Side-chain changes in a nanobody designed against a metal-sensitive transcriptional regulator

The target was a metal-sensitive transcriptional regulator, or possibly one domain of it.

Target sequence: MPTHQHHDVKKLCQRINRIEGQLGGIRKMLENDEPCDEIIVQLNSARAALQKISQIVLEDHLDYCVIEALRDREREPQVDSMKRALSQYTKMV

Starting nanobody, numbered sequentially rather than by an antibody scheme: DVQLVESGGGLVQPGGSLRLSCAYSGSFDILEGVDWYRQAPGKERELVAGIDFGGYPGADSTNYADSVKGRFTISRDSAKNTVYLQMNSLKPEDTAVYYCNAEAFVGGKVSEYWGQGTQVTVSS

Modelled complex:
């Protein structure tokens, strides 16, 4: 089954680039012995930014699966795909 | 909650310059970055430029759409809570409503915030 996710890839990749930059900043904070609580806040922010991306990917996938189920008339594969995506998302918690 | 207010738009002749400002305010733990988008009539909103606040002072990084590289510069003044978009060598194709967009860590989540937009018109 081809992958036809309706992702704004440019925006998602920009969000990834932002997280990469933030991780680089955290590395510099560690190298400079910055306060632990400030480093932890930055780590929490990076984690939350990844969760935002995962949420967007999940929502886009659910939208795609609904559209394909309406078009394909073979709804079982689309439901299974939705269940797999949801399972992966919940493991991030 | 984060609020964004754009300003600096207007009418300018081709080859001219404008400087847009995005003033941000409100409460947040970390401001992740600010982007400028634009939307021309009948077209999709497109990313123009972004500045990522890399979690450490002096670690900002910038990115630009190919159509504006070398003409537009994004920067920030943290003391004034403002991000700027310097637009030089403006073309009629740059005519659009320009929006600033911010991502901020607030209450354990990263959320996206939008301004109301400022009109830029490039016409002779």
């Amino acid at each position: 089954m081809p992958t036809h996710q309706h992702h704004d890839v440019k925006k998602l990749c920009q969000r990834i680039n932002r997280i990469e930059g933030q991780l680089g900043g955290i590395r510099k904070m560690l190298e400079n012995d910055e306060p632990c609580d400030e480093i932890i806040v930055q780590l929490n922010s990076a984690r939350a930014a990844l969760q935002k991306i995962s949420q967007i990917v999940l929502e886009d996938h659910l939208d795609y699966c609904v559209i394909e189920a309406l078009r394909d008339r073979e709804r079982e594969p689309q439901v299974d795909s939705m269940k797999r995506a949801l399972s992966q998302y919940t493991k991030m918690v | 909650d984060v609020q964004l207010v754009e300003s600096g738009g207007g009418l300018v002749q081709p080859g001219g310059s404008l400087r847009l400002s995005c003033a941000y305010s409100g409460s947040f733990d970390i401001l992740e970055g600010v982007d400028w988008y634009r939307q021309a009539p009948g077209k999709e909103r497109e990313l123009v430029a972004g500045i990522d606040f890399g979690g450490y002072p002096g670690a900002d990084s910038t990115n630009y759409a190919d159509s504006v590289k070398g003409r537009f510069t994004i920067s920030r003044d943290s003391a004034k809570n403002t991000v700027y978009l310097q637009m030089n060598s403006l073309k009629p194709e740059d005519t659009a409503v320009y929006y600033c967009n911010a991502e901020a860590f607030v209450g354990g989540k990263v959320s996206e915030y939008w301004g109301q937009g400022t009109q830029v018109t490039v016409s002779s």

All structures and outcomes below were computed predictions, not measurements.

1. The first candidate combined V34→L in CDR1 with G54→L in CDR2. V34 only grazed target R18, and G54 lay at the fringe of target G21, Q22 and G25. The calculation was indifferent, and the starting design remained the current lead. L54 settled against G21 while binder E32 lost its packing on R18, so the added bulk apparently brought no net gain.

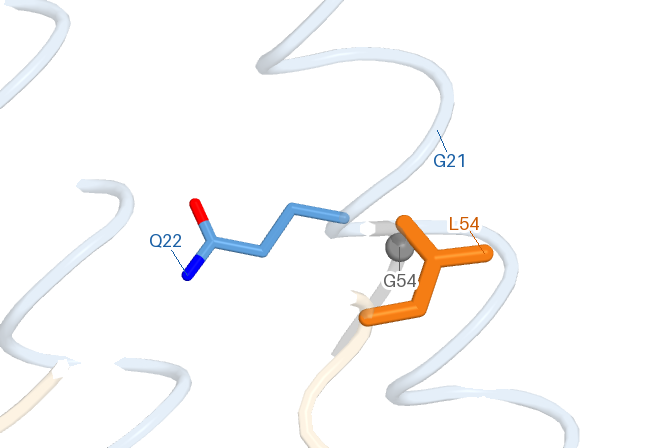
G54→L beside target G21 and Q22, with the old side chain gray, the new one orange and target residues blue. Here and below, any dashes link polar atoms that lie close in one sampled model; some don't hold up in repeat predictions, and the text doesn't count them.

2. D35→Q + I51→L altered CDR1 and CDR2. D35 formed salt bridges with target K11 and R18 and a hydrogen bond with Q14, whereas I51 merely brushed R18. The pair was disfavored by the calculation. No reliable binding arrangement emerged; the lost charge was the likelier cause, though this candidate could not separate the changes.

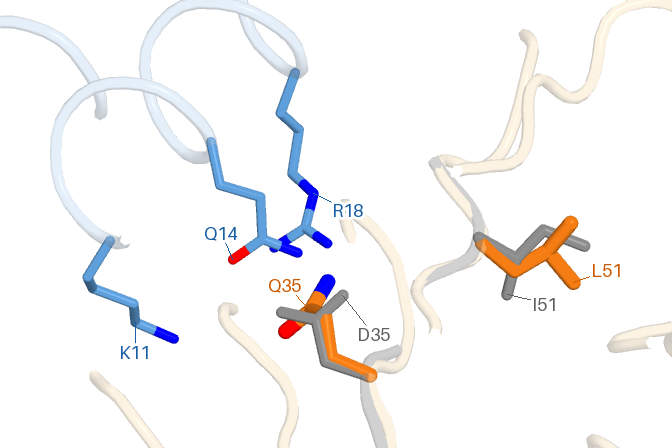
D35→Q + I51→L, overlaid on the earlier pose, with target K11, Q14 and R18.

3. E112→R reversed the charge of a CDR3 residue that paired with target K11 and R15. The calculation disfavored it and could not place the nanobody with confidence. Arginine was probably repelled by the basic residues that glutamate had attracted.

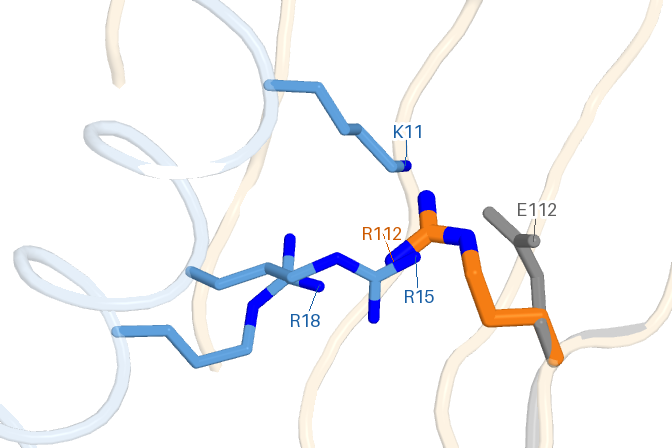
E112→R, overlaid on the earlier pose, with target K11, R15 and R18.

4. D35→Q was made alone, at the aspartate linking target K11, Q14 and R18. It was disfavored, again without a dependable model of the complex. Glutamine can form hydrogen bonds but is longer and uncharged, which suggested that polarity alone was insufficient here.

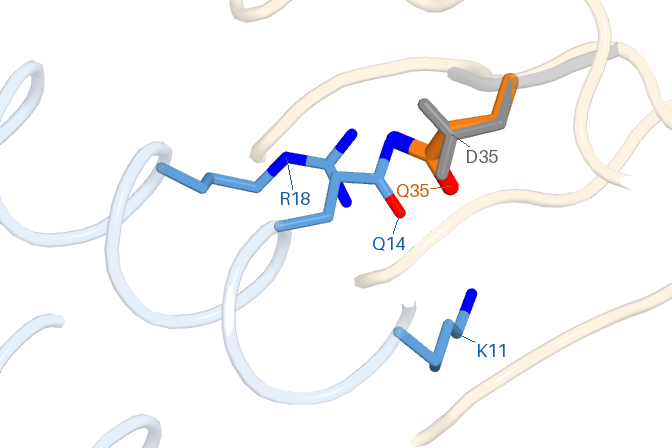
D35→Q, overlaid on the earlier pose, with target K11, Q14 and R18.

5. D35→K + G54→T replaced the same bridging aspartate and the glycine near target G21. The calculation disfavored this candidate and left its placement uncertain. A lysine facing target K11 and R18 would be expected to repel both, although the threonine may have contributed.

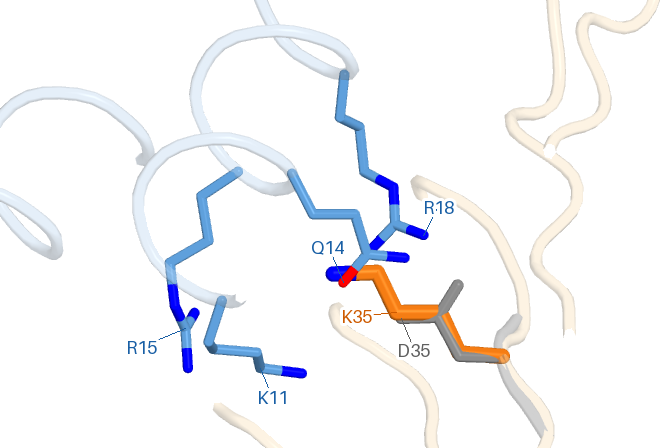
D35→K, overlaid on the earlier pose, with target K11, Q14, R15 and R18.

6. In D52→S + S111→D, the CDR2 aspartate had packed against target R18 and formed a salt bridge with it, while the CDR3 serine had no consistent partner. This candidate was favored by the calculation and became the current lead. S52 still lay against R18 and now hydrogen-bonded to the target backbone at R18 and Q22; D111 made no lasting contact. A small hydroxyl may have fitted this helix better than a carboxylate, but neither change was tested alone.

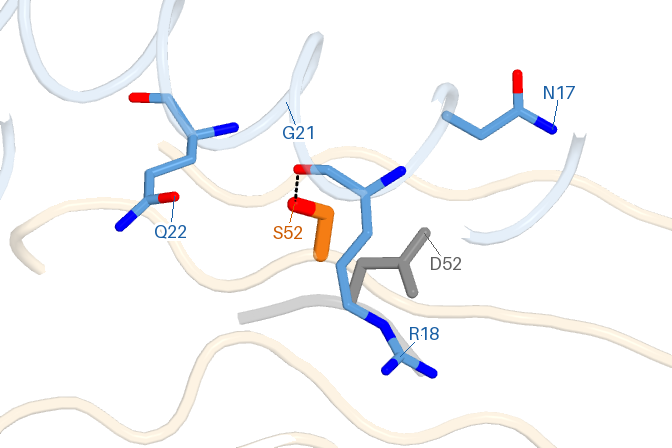
D52→S with target N17, R18, G21 and Q22.

7. I30→V shortened a CDR1 side chain resting on target V41, Q42 and S45. The calculation showed no clear preference, so the current lead was kept. Valine reached all three residues, suggesting that the extra carbon was dispensable. Elsewhere, binder Y56 gained contact with target E34, and binder N101 lost its hydrogen bond to target K11.

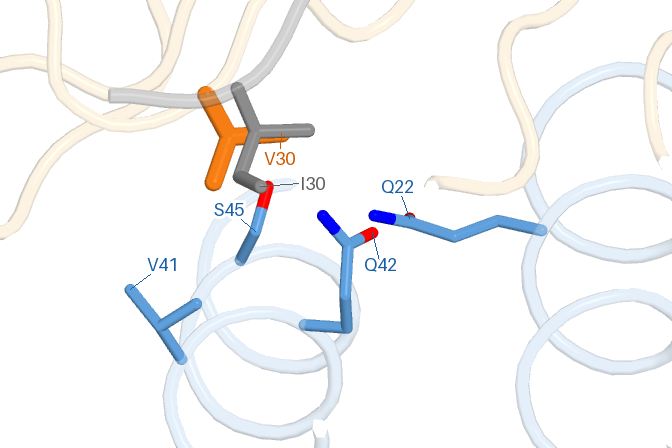
I30→V with target Q22, V41, Q42 and S45.

8. I30→T introduced a hydroxyl against the same V41, Q42 and S45 patch. It was disfavored by the calculation. Threonine hydrogen-bonded to S45 but gave up the packing, and binder E32, N63 and N101 each lost a contact. Since the similarly sized valine was tolerated, this position appeared to need a nonpolar surface.

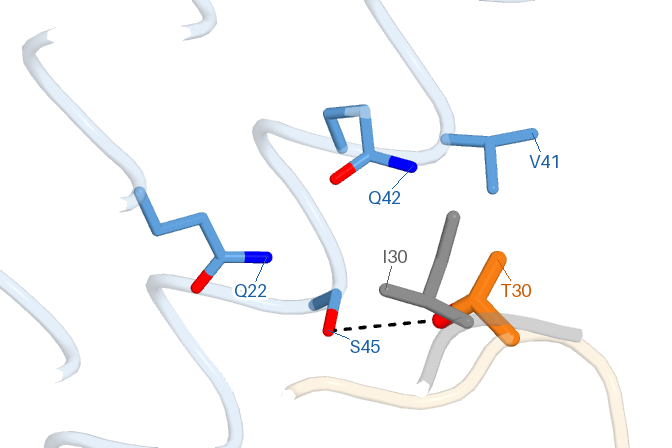
I30→T with target Q22, V41, Q42 and S45.

9. E112→D shortened the CDR3 acid paired with target K11 and R15. The calculation favored the change, and it was carried forward. D112 retained only the R15 salt bridge, framework L47 moved from target Q14 to K10, and binder E32 and E103 lost some packing. These contacts did not explain the improvement, though a shorter acid has less flexibility to surrender on binding.

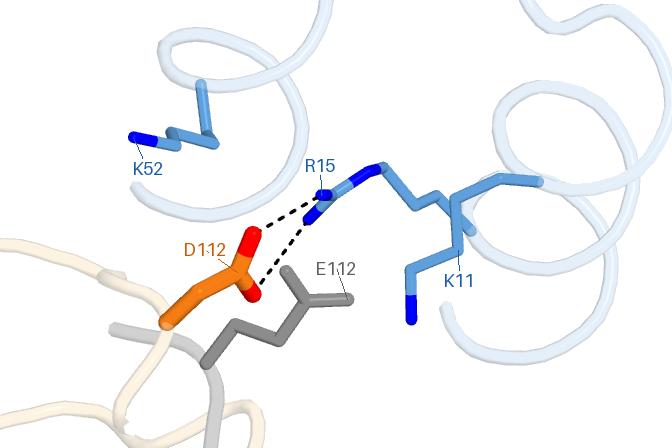
E112→D with target K11, R15 and K52.

10. G33→Y + F105→K enlarged a CDR1 glycine at the edge of target R18 and replaced a CDR3 ring lying on target N44, S45 and A48. The pair was strongly disfavored, and no credible complex was predicted. Crowding near R18, or a charge where a nonpolar ring had packed, could each have been responsible.

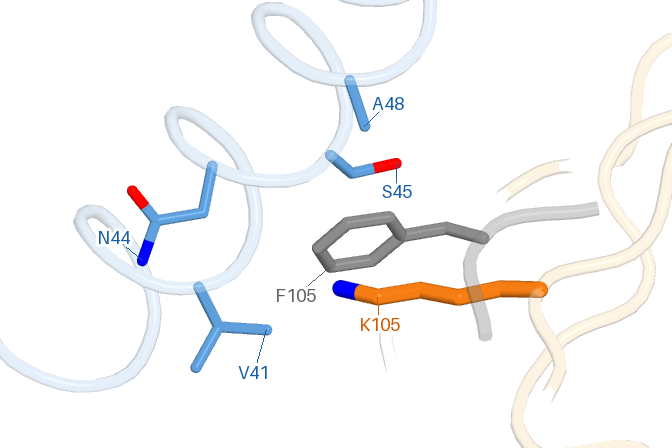
F105→K with target V41, N44, S45 and A48.

11. D35→Y + D112→W put aromatic rings in place of two acids, the first contacting target K11, Q14 and R18, the second R15. The calculation heavily disfavored them and found no trustworthy orientation. The basic helix had probably lost too much complementary charge, with bulk perhaps adding to the penalty.

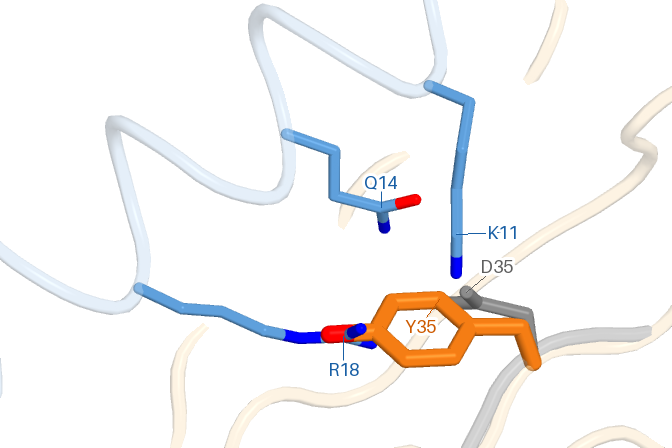
D35→Y, overlaid on the earlier pose, with target K11, Q14 and R18.

12. G33→E + D35→S moved a negative charge along CDR1, from the residue bridging target K11 and R18 to the glycine skirting R18. This was strongly disfavored, with the nanobody's position unresolved. Net charge was unchanged, so either the acid's location mattered or position 33 could not accommodate a side chain.

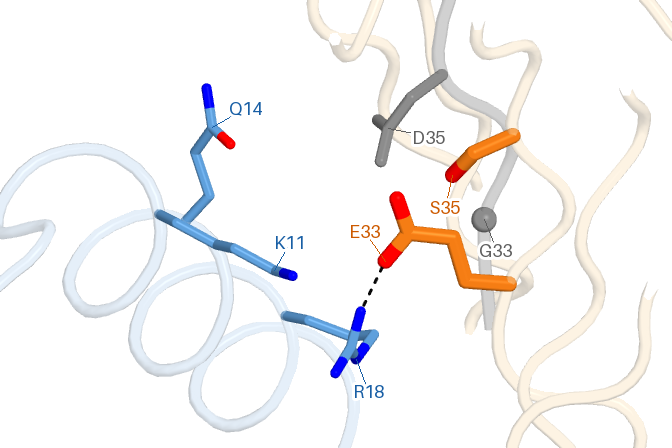
G33→E + D35→S with target K11, Q14 and R18.

13. G33→Q + E103→K changed that glycine again, along with a CDR3 glutamate paired with target R15 and R18. The calculation disfavored the combination by a wide margin and gave no reliable complex. Repulsion between lysine and the two arginines was plausible, but loss of the glycine was an equally open explanation.

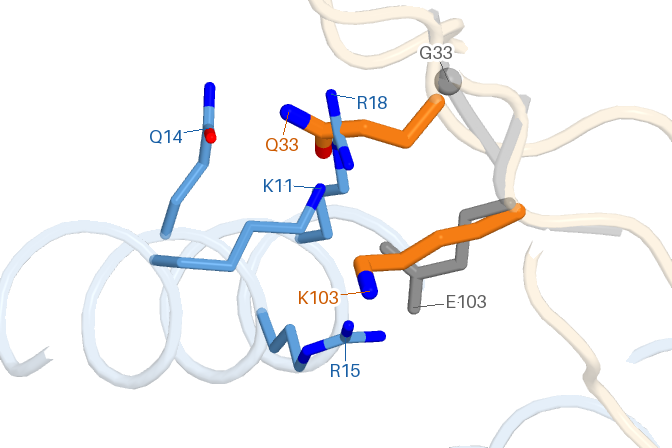
G33→Q + E103→K, overlaid on the earlier pose, with target K11, Q14, R15 and R18.

14. S52→I + Y56→A altered two CDR2 contacts. The serine hydrogen-bonded to target R18; the tyrosine lay on target K28 and M29 and hydrogen-bonded to N32. The candidate was strongly disfavored and could not be positioned confidently. Both hydroxyls and a broad aromatic surface were gone, and their separate costs could not be assigned.

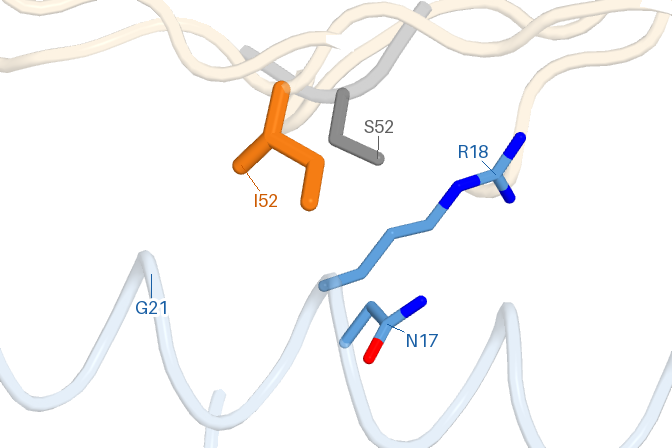
S52→I with target N17, R18 and G21.

15. Y56→V + F105→I exchanged two rings for branched aliphatic groups, one at target K28, M29 and N32, the other at N44, S45 and A48. The calculation disfavored the result. The nanobody shifted, with V56 touching M29 and E34, and I105 reaching only S45 and A48. The smaller side chains apparently covered these surfaces less well, despite new contacts at target K11 and Q14.

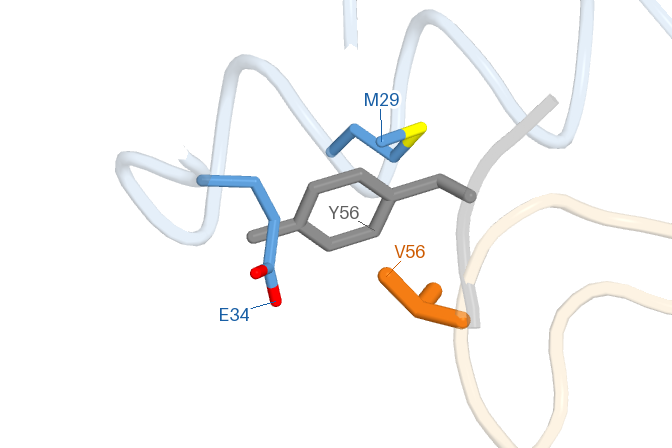
Y56→V with target M29 and E34, the earlier binder overlaid on the new pose.

16. S52→M alone replaced the serine that packed against and hydrogen-bonded to target R18. It was strongly disfavored by the calculation. Methionine lay against N17 and R18 without the hydrogen bond, and binder D35 lost its salt bridge to target K11. Together with the aspartate and isoleucine variants, this pointed to a site suited to a small polar residue.

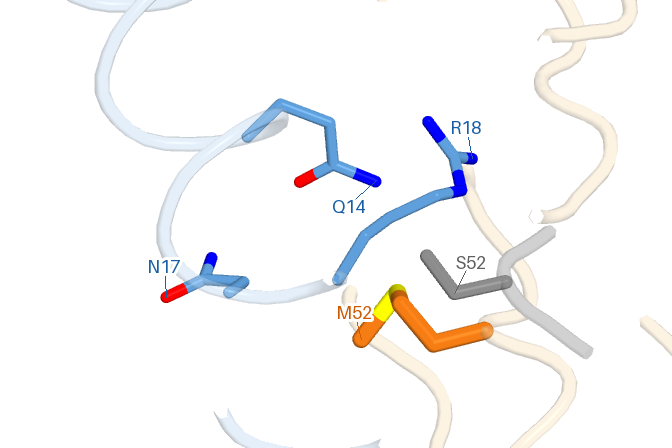
S52→M with target Q14, N17 and R18.

17. D35→L + I51→F replaced the acid contacting target K11, Q14 and R18, and an isoleucine whose backbone now hydrogen-bonded to R18. The calculation strongly disfavored the pair. L35 only packed against Q14, and F51 had no persistent target contact. Loss of the salt bridges was the likelier cause, consistent with the other replacements of D35.

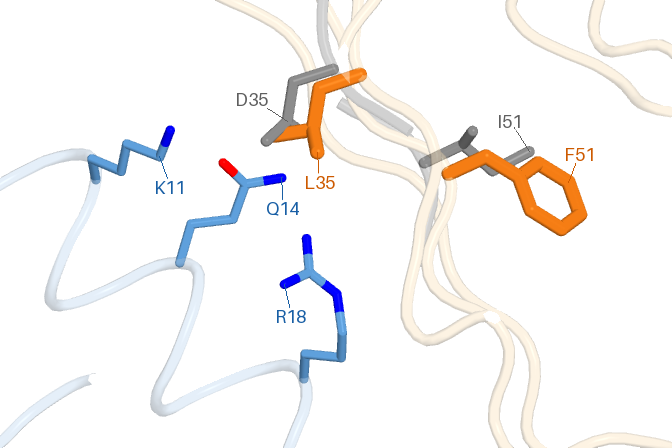
D35→L + I51→F with target K11, Q14 and R18.

18. E32→R + I51→F reversed the charge of a CDR1 residue hydrogen-bonded to target Q22 and S45, and again replaced the isoleucine beside R18. Favored by the calculation, this candidate became the current lead. R32 kept both hydrogen bonds and added a backbone hydrogen bond with R18, which F51 only grazed. Binder D35 and E103 lost their salt bridges to target K11 and R15, respectively. Arginine may have been accommodated because its side-chain partners were neutral, but its effect was not isolated from that of F51.

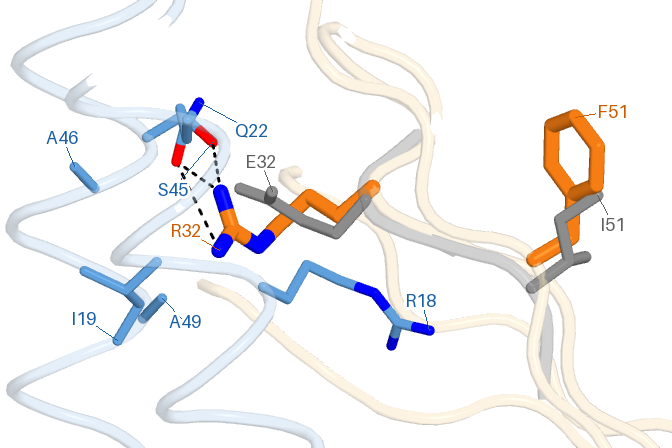
E32→R + I51→F with target R18, I19, Q22, S45, A46 and A49.

The best design overall carried E32→R + I51→F + D52→S + S111→D + E112→D. The calculation favored it greatly over the start, although its predicted interface was only moderately confident. In this model, D111 formed a salt bridge with target K52, and D112 reached both K11 and R15.

Final sequence: DVQLVESGGGLVQPGGSLRLSCAYSGSFDILRGVDWYRQAPGKERELVAGFSFGGYPGADSTNYADSVKGRFTISRDSAKNTVYLQMNSLKPEDTAVYYCNAEAFVGGKVDDYWGQGTQVTVSS

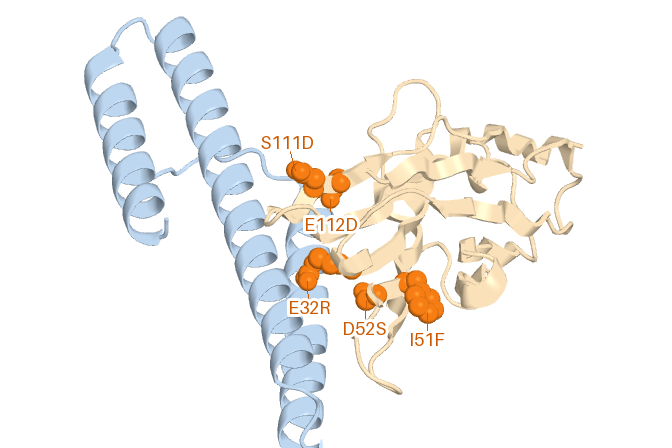
The final complex, with the target pale blue, the binder pale orange and side chains differing from the start as orange spheres.

For this target, the predictions favored acids facing the basic helix that carries K11, R15 and R18: aspartate at binder position 35, aspartate over glutamate at 112 and, less certainly, glutamate at 103. They favored a small hydroxyl at binder 52, hydrogen bonding from 32 to target Q22 and S45, and isoleucine or valine at 30 against target V41 and Q42. Aromatic rings at binder 56 and 105 were preferred over the target surfaces around M29 and A48, though these were only changed in pairs. The changes to avoid were any loss of D35, positive charge at 103 or 112, large nonpolar residues at 52 and a polar residue at 30. Glycine at 33 also seemed safest kept, since every candidate replacing it was strongly disfavored, albeit always alongside another change.